A minibinder against a DinB family protein

The binder covered a patch of a DinB family protein from Mucilaginibacter where helices, loops and a short strand come together. This surface offered a hydrophobic centre, exposed backbone and charged side chains on either side.

Target sequence: MNNAIDLIRQPRRFLLGMITELSLEQLNRIPAGFNNNIAWNLGHMVASQQNICYLRGGVDLKVDVAFWDLYKSGTRPEREFGADDMAIIQTLFTSTLDQLEADLTTELFDNYTPWTTRYGVAITNVHEAVQFLPFHDGLHLGVISSMKRLV

Starting binder, 68 residues: RPPFRLSEDDQDRLLAEFQQRRRRASGADASFDSLFARLRDYAARNGISLEGLDNFRAPLREYHDRNF

The predicted pose of the binder on its target:
């Protein structure tokens, strides 16, 4: 049963709907008090899923290095993100979840390296990582919702 | 005072850099000690605490041993 994947997939559909009315200028705006923008947070949700499941699992990332470099932990917007960038993010919202769901049926993550998140949550295998992802996505959905009020 | 601990963001940056270097390395350059030395250079260039990296050494060794 993949209730955890539905807890990721459905809120991501809601989030994509929420931002459809925003212009590229609004998606790129860095509101006062923030160090990044809505566009970066959307890309970062994809990069974080890759980090938490694949990188910590000892498995090669399933997104291009160029995409990873733009949105990985510790970055901020390096350039203005255009329509092509947003189209890639929108595609990856779905395709990376489909890929993860398929990979979870295999032995790919058997060597997952245990770690403890900054929130004190121990993650010892990929299934625990997947159960954590809805919480992590929720943090960024909350950030995006707040930024939306300011752009 | 407590020892410096890397932020999760810095842990993620170091782990990604470590994996990329390990995948590309061969022979003696693939040893943990060689990779860790290069990771110290990376941390210094990128403003990541060297004390924090030293405290992260054991987790990195475990990652290396599990996956390579």
């Amino acid at each position: 049963m993949n209730n955890a994947i539905d807890l990721i997939r459905q809120p991501r559909r809601f989030l994509l709907g929420m931002i459809t009315e925003l212009s590229l200028e609004q998606l790129n705006r860095i509101p006062a008090g923030f160090n990044n923008n809505i566009a970066w947070n959307l890309g970062h949700m994809v990069a974080s899923q890759q980090n938490i499941c694949y990188l910590r699992g000892g498995v090669d990332l399933k997104v291009d290095v160029a995409f990873w470099d733009l949105y990985k932990s510790g970055t901020r917007p390096e350039r203005e993100f255009g329509a092509d960038d947003m189209a890639i993010i929108q595609t990856l919202f779905t395709s990376t979840l489909d890929q993860l769901e398929a990979d979870l049926t295999t032995e790919l993550f058997d060597n997952y390296t245990p770690w403890t998140t900054r929130y004190g949550v121990a993650i010892t295998n990929v299934h625990e990582a997947v159960q954590f992802l809805p919480f992590h996505d929720g943090l960024h959905l909350g950030v995006i919702s707040s930024m939306k009020r300011l752009v | 005072r407590p020892p410096f601990r890397l932020s999760e963001d810095d842990q993620d940056r170091l782990l990604a850099e470590f994996q990329q270097r390990r995948r590309r390395a061969s022979g003696a350059d693939a040893s943990f000690d060689s990779l860790f030395a290069r990771l110290r250079d990376y941390a210094a260039r990128n403003g990541i605490s060297l004390e924090g990296l030293d405290n992260f050494r054991a987790p990195l060794r475990e990652y290396h041993d599990r996956n390579f």

All structures and changes in binding described here came from computation, not from experiment.

The binder's first helix lay across the target's Leu55, Arg56 and Trp68, reaching Arg118 at one end and Asp60 at the other. Its third helix met the target loops around Gly58 and Thr113. Each candidate was made from, and compared with, the best design so far, called the baseline.

The first candidate carried Ala16Phe, in the first helix, where the alanine rested against the target's Leu55 and Trp68. The swap was predicted to improve binding greatly, and it entered the baseline. The phenylalanine kept both neighbours and also reached the target's Leu61 and Val65. Its ring probably filled a hydrophobic hollow that a methyl group had left mostly empty.

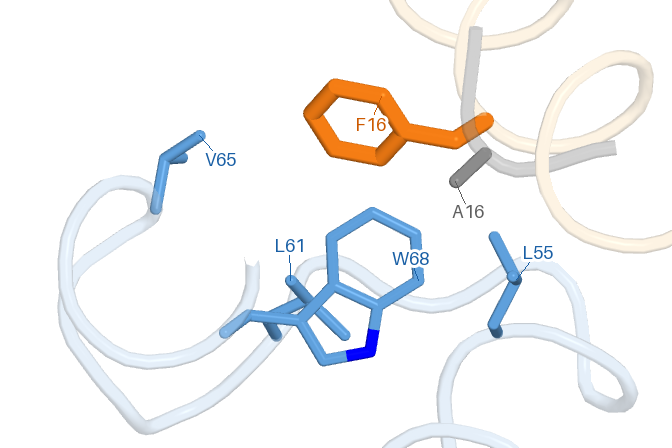
Ala16Phe, with the old side chain in gray, the new one in orange, and the target's Leu55, Leu61, Val65 and Trp68 in blue. These views use one predicted model apiece and draw its polar contacts as dashes; the description keeps to bonds found in a majority of the models.

Glu8Val, Asp9Glu, Arg23Leu and Arg66Lys came together. The binder's Glu8 and Asp9 formed salt bridges with the target's Arg118, Arg23 paired with its Asp60, and Arg66 hydrogen bonded to its Tyr112 backbone. This set was predicted to impair binding severely and was dropped. The salt bridges disappeared, even at position 9 where the charge was conserved, and the lysine retained only the contact with the target's Asn111. Lost charge pairing was a likely cause, though no single swap could be blamed.

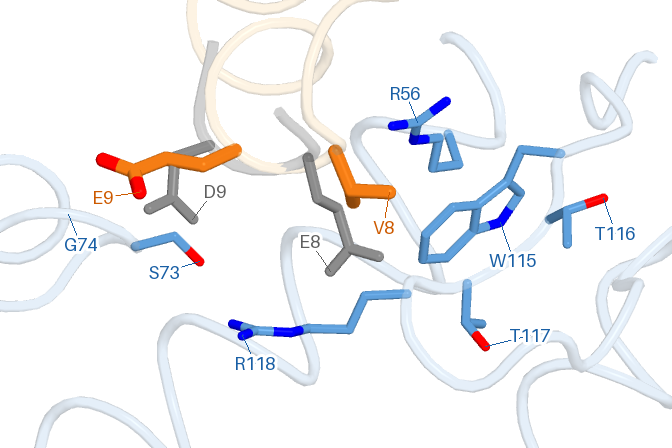
Glu8Val and Asp9Glu near the target's Ser73, Gly74, Trp115 and Arg118.

Arg23Glu reversed the charge of the first-helix residue paired with the target's Asp60. Predicted binding was impaired, so the arginine stayed. The glutamate put one carboxylate close to another, presumably turning attraction into repulsion.

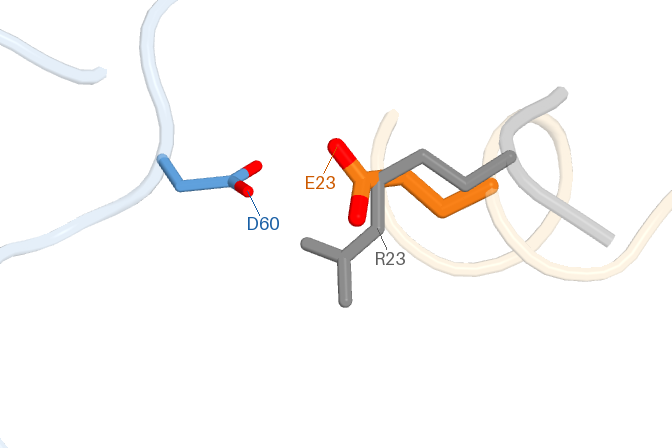
Arg23Glu beside the target's Asp60.

Leu14Ala shortened a first-helix side chain that had no stable contact with the target. Predicted binding was essentially unchanged, and the baseline stood. The alanine made no lasting contact either, suggesting that this position contributed little to the interface.

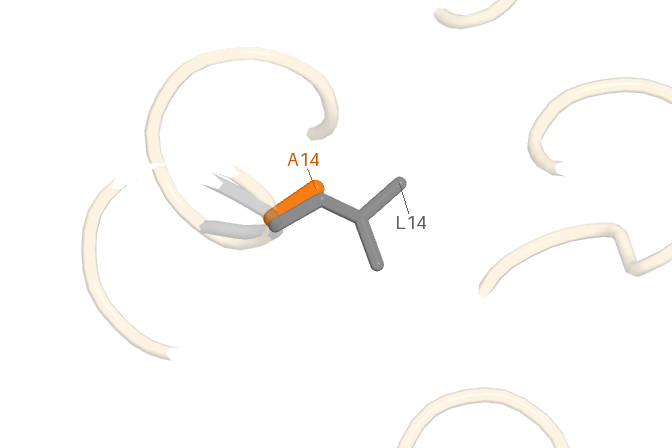
Leu14Ala, with no target residue close enough to draw.

The next candidate combined Glu8Leu, Gln11Met, Asp12Asn and Asn67Gly. On the target, Glu8 had engaged Trp115 and Arg118, Gln11 had bonded to Arg56, Asp12 had held Asn51 and Arg56, and Asn67 had met Gly58 and Thr113. Together the swaps were predicted to impair binding greatly, and none was kept. The binder could no longer be placed reliably, so its new contacts were unknown. Removing polar partners from both helices at once may have been too much.

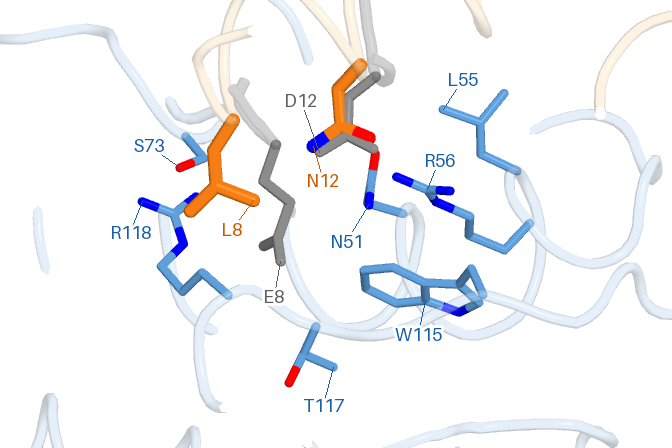
Glu8Leu and Asp12Asn, laid onto the baseline's pose, near the target's Asn51, Arg56, Trp115 and Arg118.

Asp12Leu replaced the aspartate that hydrogen bonded to the target's Asn51 and formed a salt bridge with its Arg56. It was predicted to impair binding and was set aside. Leucine lay against the same residues but could make neither polar interaction, which suggested that packing alone was not enough here.

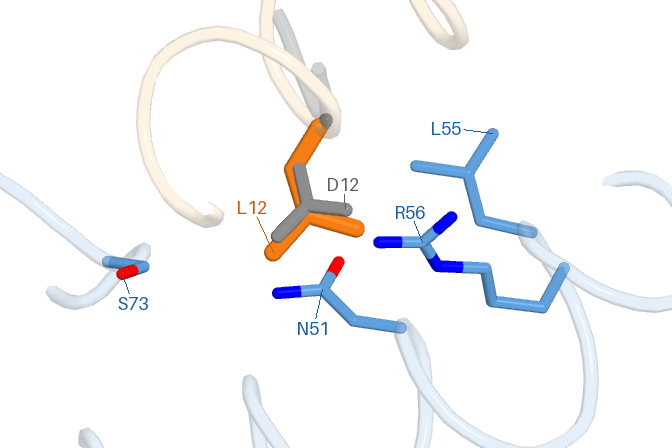
Asp12Leu among the target's Asn51, Leu55, Arg56 and Ser73.

In the third helix, Asn67His changed a residue that sat against the target's Gly58 and hydrogen bonded to its Thr113. This swap was predicted to improve binding, and it joined Phe16 in the baseline. Histidine preserved those contacts while also touching the target's Asn111 and bonding to its backbone. The larger polar ring probably spanned the two loops better, although the binder's Arg66 gave up its own bond to Asn111.

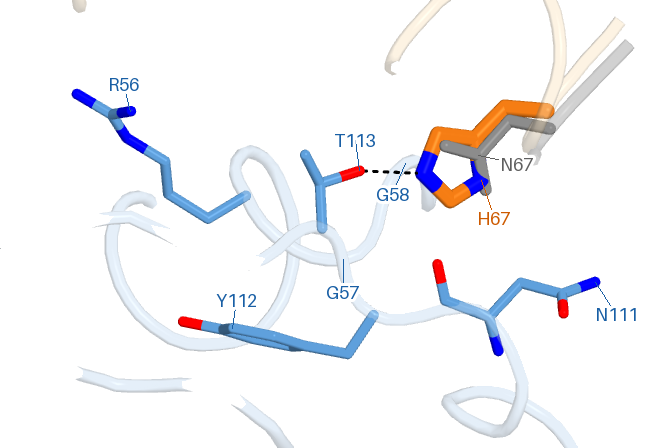
Asn67His with the target's Gly58, Asn111, Tyr112 and Thr113.

Asp12Glu added a methylene to the acid that held the target's Asn51 and Arg56. The longer side chain was predicted to impair binding, and the baseline kept its aspartate. Glutamate still bonded to Asn51 and now reached the target's Ser73 and Trp68, but the Arg56 salt bridge was gone, as was the bond from the binder's Gln19 to the target's Val59 backbone. In this setting the gains apparently did not cover the losses.

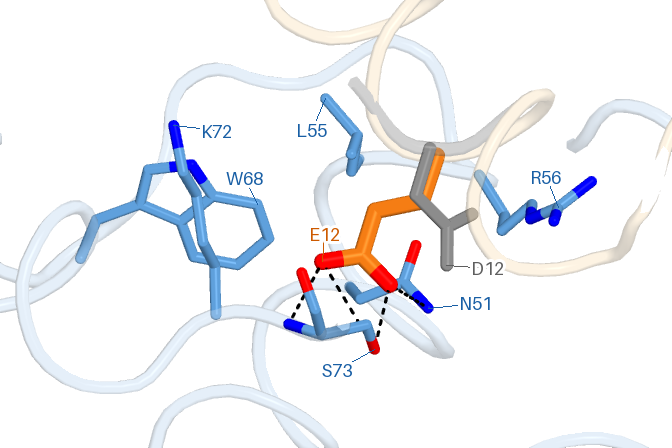
Asp12Glu among the target's Asn51, Arg56, Trp68 and Ser73.

Asp12Glu then appeared with Asp33Glu, Phe56Trp and His64Tyr. Of the binder residues replaced, only Asp12 had steady target partners, Asn51 and Arg56; Asp33 lay in the second helix and the other two in the third. The combination was predicted to improve binding, and all four swaps were carried forward. Glu12 made the same contacts as it had alone, the binder's Trp56 only grazed the target's Arg56, and Glu33 and Tyr64 found no stable partner. This time the binder's Gln19 kept its bond, and its Arg66 gained one to the target's Asn111 backbone. Since Asp12Glu alone had been unfavorable, the companion swaps probably mattered, perhaps by adjusting how the helices sat, but the contacts did not show which one helped.

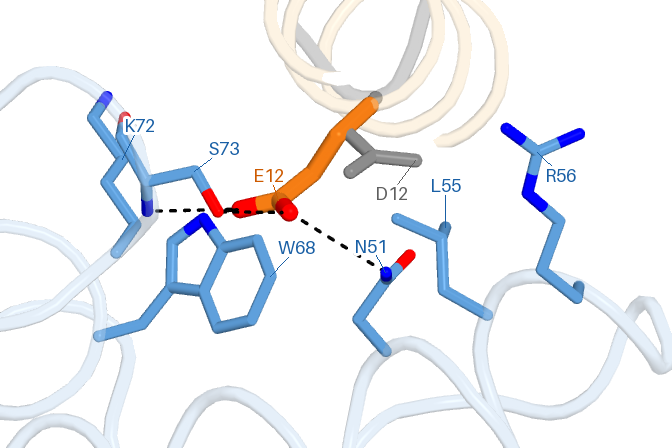
Asp12Glu in the four-swap candidate, with the target's Asn51, Arg56, Trp68 and Ser73.

Gln11Asn shortened the first-helix amide that hydrogen bonded to the target's Arg56. Binding was predicted to be greatly impaired, and glutamine was retained. The asparagine still bonded to Arg56, so the contacts did not explain a loss of this size.

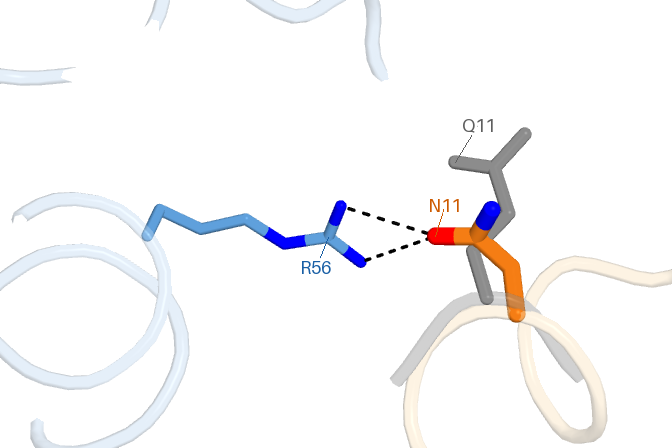
Gln11Asn beside the target's Arg56.

Tyr63Trp enlarged a third-helix ring that lay against the target's Gly58 and Thr113 and hydrogen bonded to its Leu55 backbone. It was predicted to impair binding sharply and was not adopted. Tryptophan kept those contacts and added a bond to the target's Arg56 backbone, while the binder's Arg66 lost its bond to the target's Asn111. The bulkier ring may have fitted awkwardly between the loops, though the contacts hardly accounted for the result.

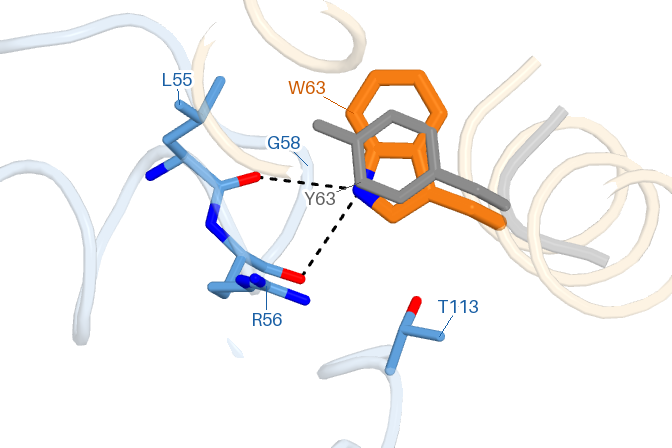
Tyr63Trp with the target's Leu55, Arg56, Gly58 and Thr113.

Ser26Thr altered a binder loop residue with no steady partner on the target. It made no appreciable difference to predicted binding and was not kept. The threonine likewise stayed out of the interface, so its extra methyl probably had nothing to act on.

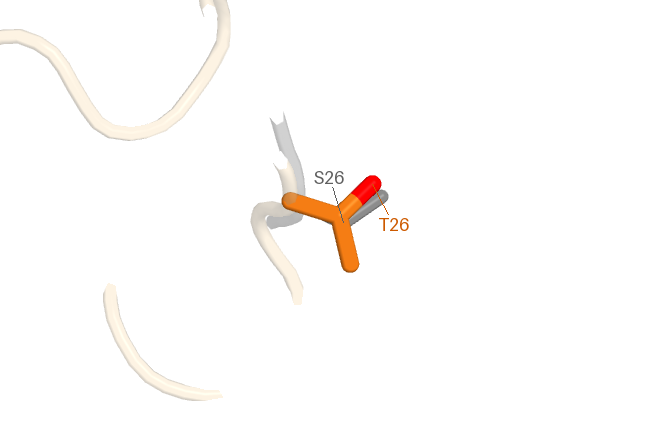
Ser26Thr, with no target residue near enough to show.

Another candidate brought together Glu8Val, Glu12Leu, Arg23Leu and Tyr63Ala. The old side chains had bonded, respectively, to the target's Arg118, its Asn51 and Ser73, its Asp60, and its Leu55 backbone. The prediction was for heavily impaired binding, and the baseline remained. No trustworthy placement of the binder emerged. Stripping polar contacts along the whole interface plausibly explained this, but the individual effects could not be separated.

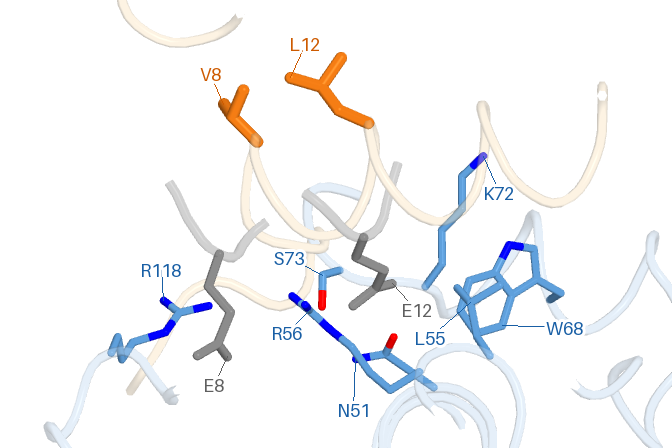
Glu12Leu and Glu8Val, superimposed on the baseline's pose, near the target's Asn51, Trp68, Ser73 and Arg118.

Arg5Glu reversed a charge in the loop before the binder's first helix, where the arginine had no persistent target contact in this baseline. Predicted binding stayed about level, and the arginine was left in place. The glutamate found no partner either, so charge seemed to matter little there.

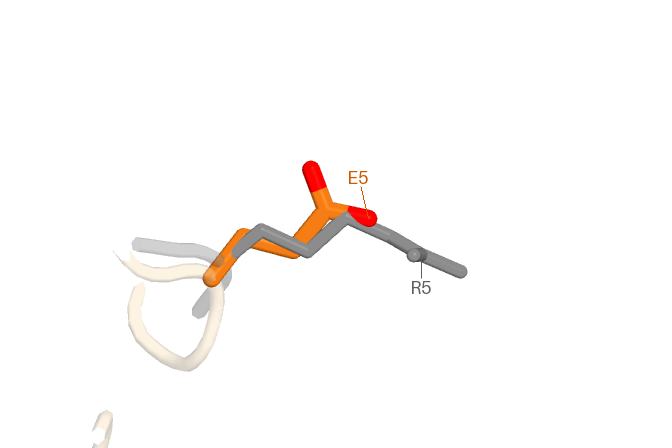
Arg5Glu, with no target residue within drawing range.

Glu12Asn, Gln19Phe, Tyr63Phe and His67Tyr were tried as a group. Glu12 had hydrogen bonded to the target's Asn51 and Ser73, and the other three to its backbone at Val59, Leu55 and Asn111, respectively. These swaps were predicted to impair binding by a wide margin and were discarded. The modelled complex was too uncertain to read contacts from. Phenylalanine side chains cannot make the hydrogen bonds that Gln19 and Tyr63 had supplied, which may have contributed.

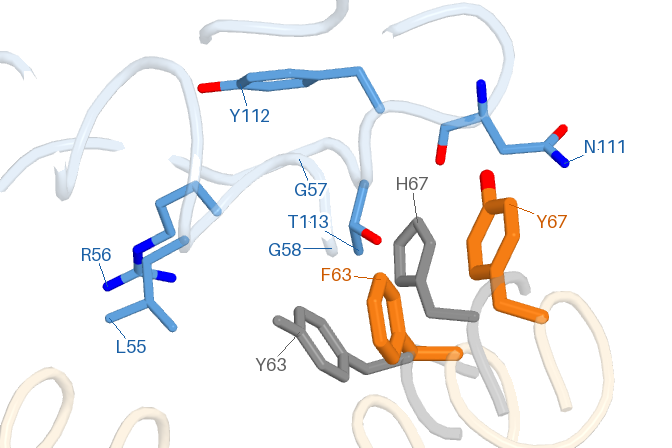
His67Tyr and Tyr63Phe, laid onto the baseline's pose, near the target's Leu55, Gly58, Asn111 and Thr113.

Ser31Asp put an acid in a binder loop, at a position without lasting target contact. The swap was predicted to leave binding much as it was, and it was not taken up. The aspartate did not engage the target either, which probably explained the neutral result.

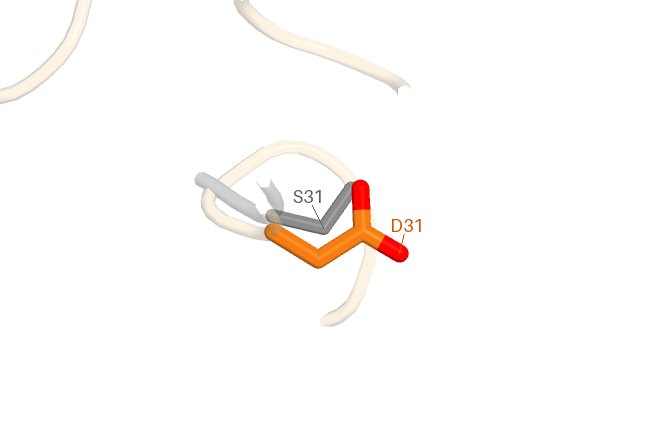
Ser31Asp, with no target residue close enough to appear.

The best design overall carried Asp12Glu, Ala16Phe, Asp33Glu, Phe56Trp, His64Tyr and Asn67His. It was predicted to bind far better than the starting binder, and its interface was modelled with confidence.

Final sequence: RPPFRLSEDDQERLLFEFQQRRRRASGADASFESLFARLRDYAARNGISLEGLDNWRAPLREYYDRHF

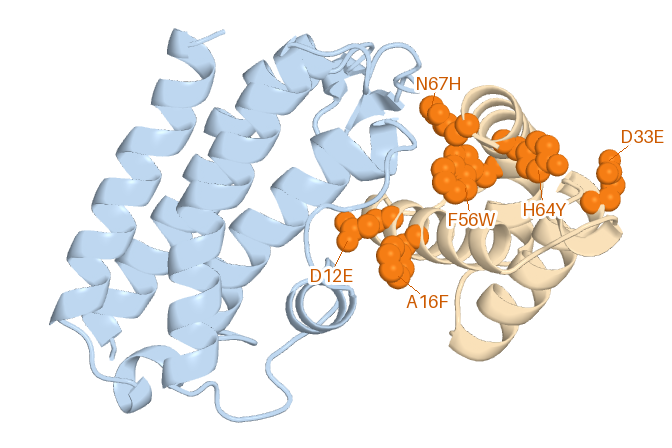
The whole final complex, with the target in pale blue, the binder in pale orange, and the side chains that differ from the start as orange spheres.

Against this target, the predictions favored a hydrophobic centre surrounded by closely fitted polar contacts. In the binder's first helix, that meant a large hydrophobic side chain, Phe16, beside Leu15 and against the target's Leu55, Leu61, Val65 and Trp68. It also meant acids at 8 and 9 for the target's Arg118, although these were changed only in groups, and arginine at 23 for its Asp60. Position 11 did much better with glutamine than with asparagine. Position 12 suited an acid able to bond to the target's Asn51, with glutamate favored only alongside its companion swaps. The binder's Gln19, Tyr63, Arg66 and His67 supplied hydrogen bonds to exposed target backbone, with tyrosine preferred to tryptophan at 63 and histidine to asparagine at 67.

The predictions argued against an acid facing the target's Asp60, against trading polar interface residues for hydrophobic ones, and against assuming that a conservative swap would be harmless. The swaps at binder positions 5, 14, 26 and 31, outside the interface, made little predicted difference.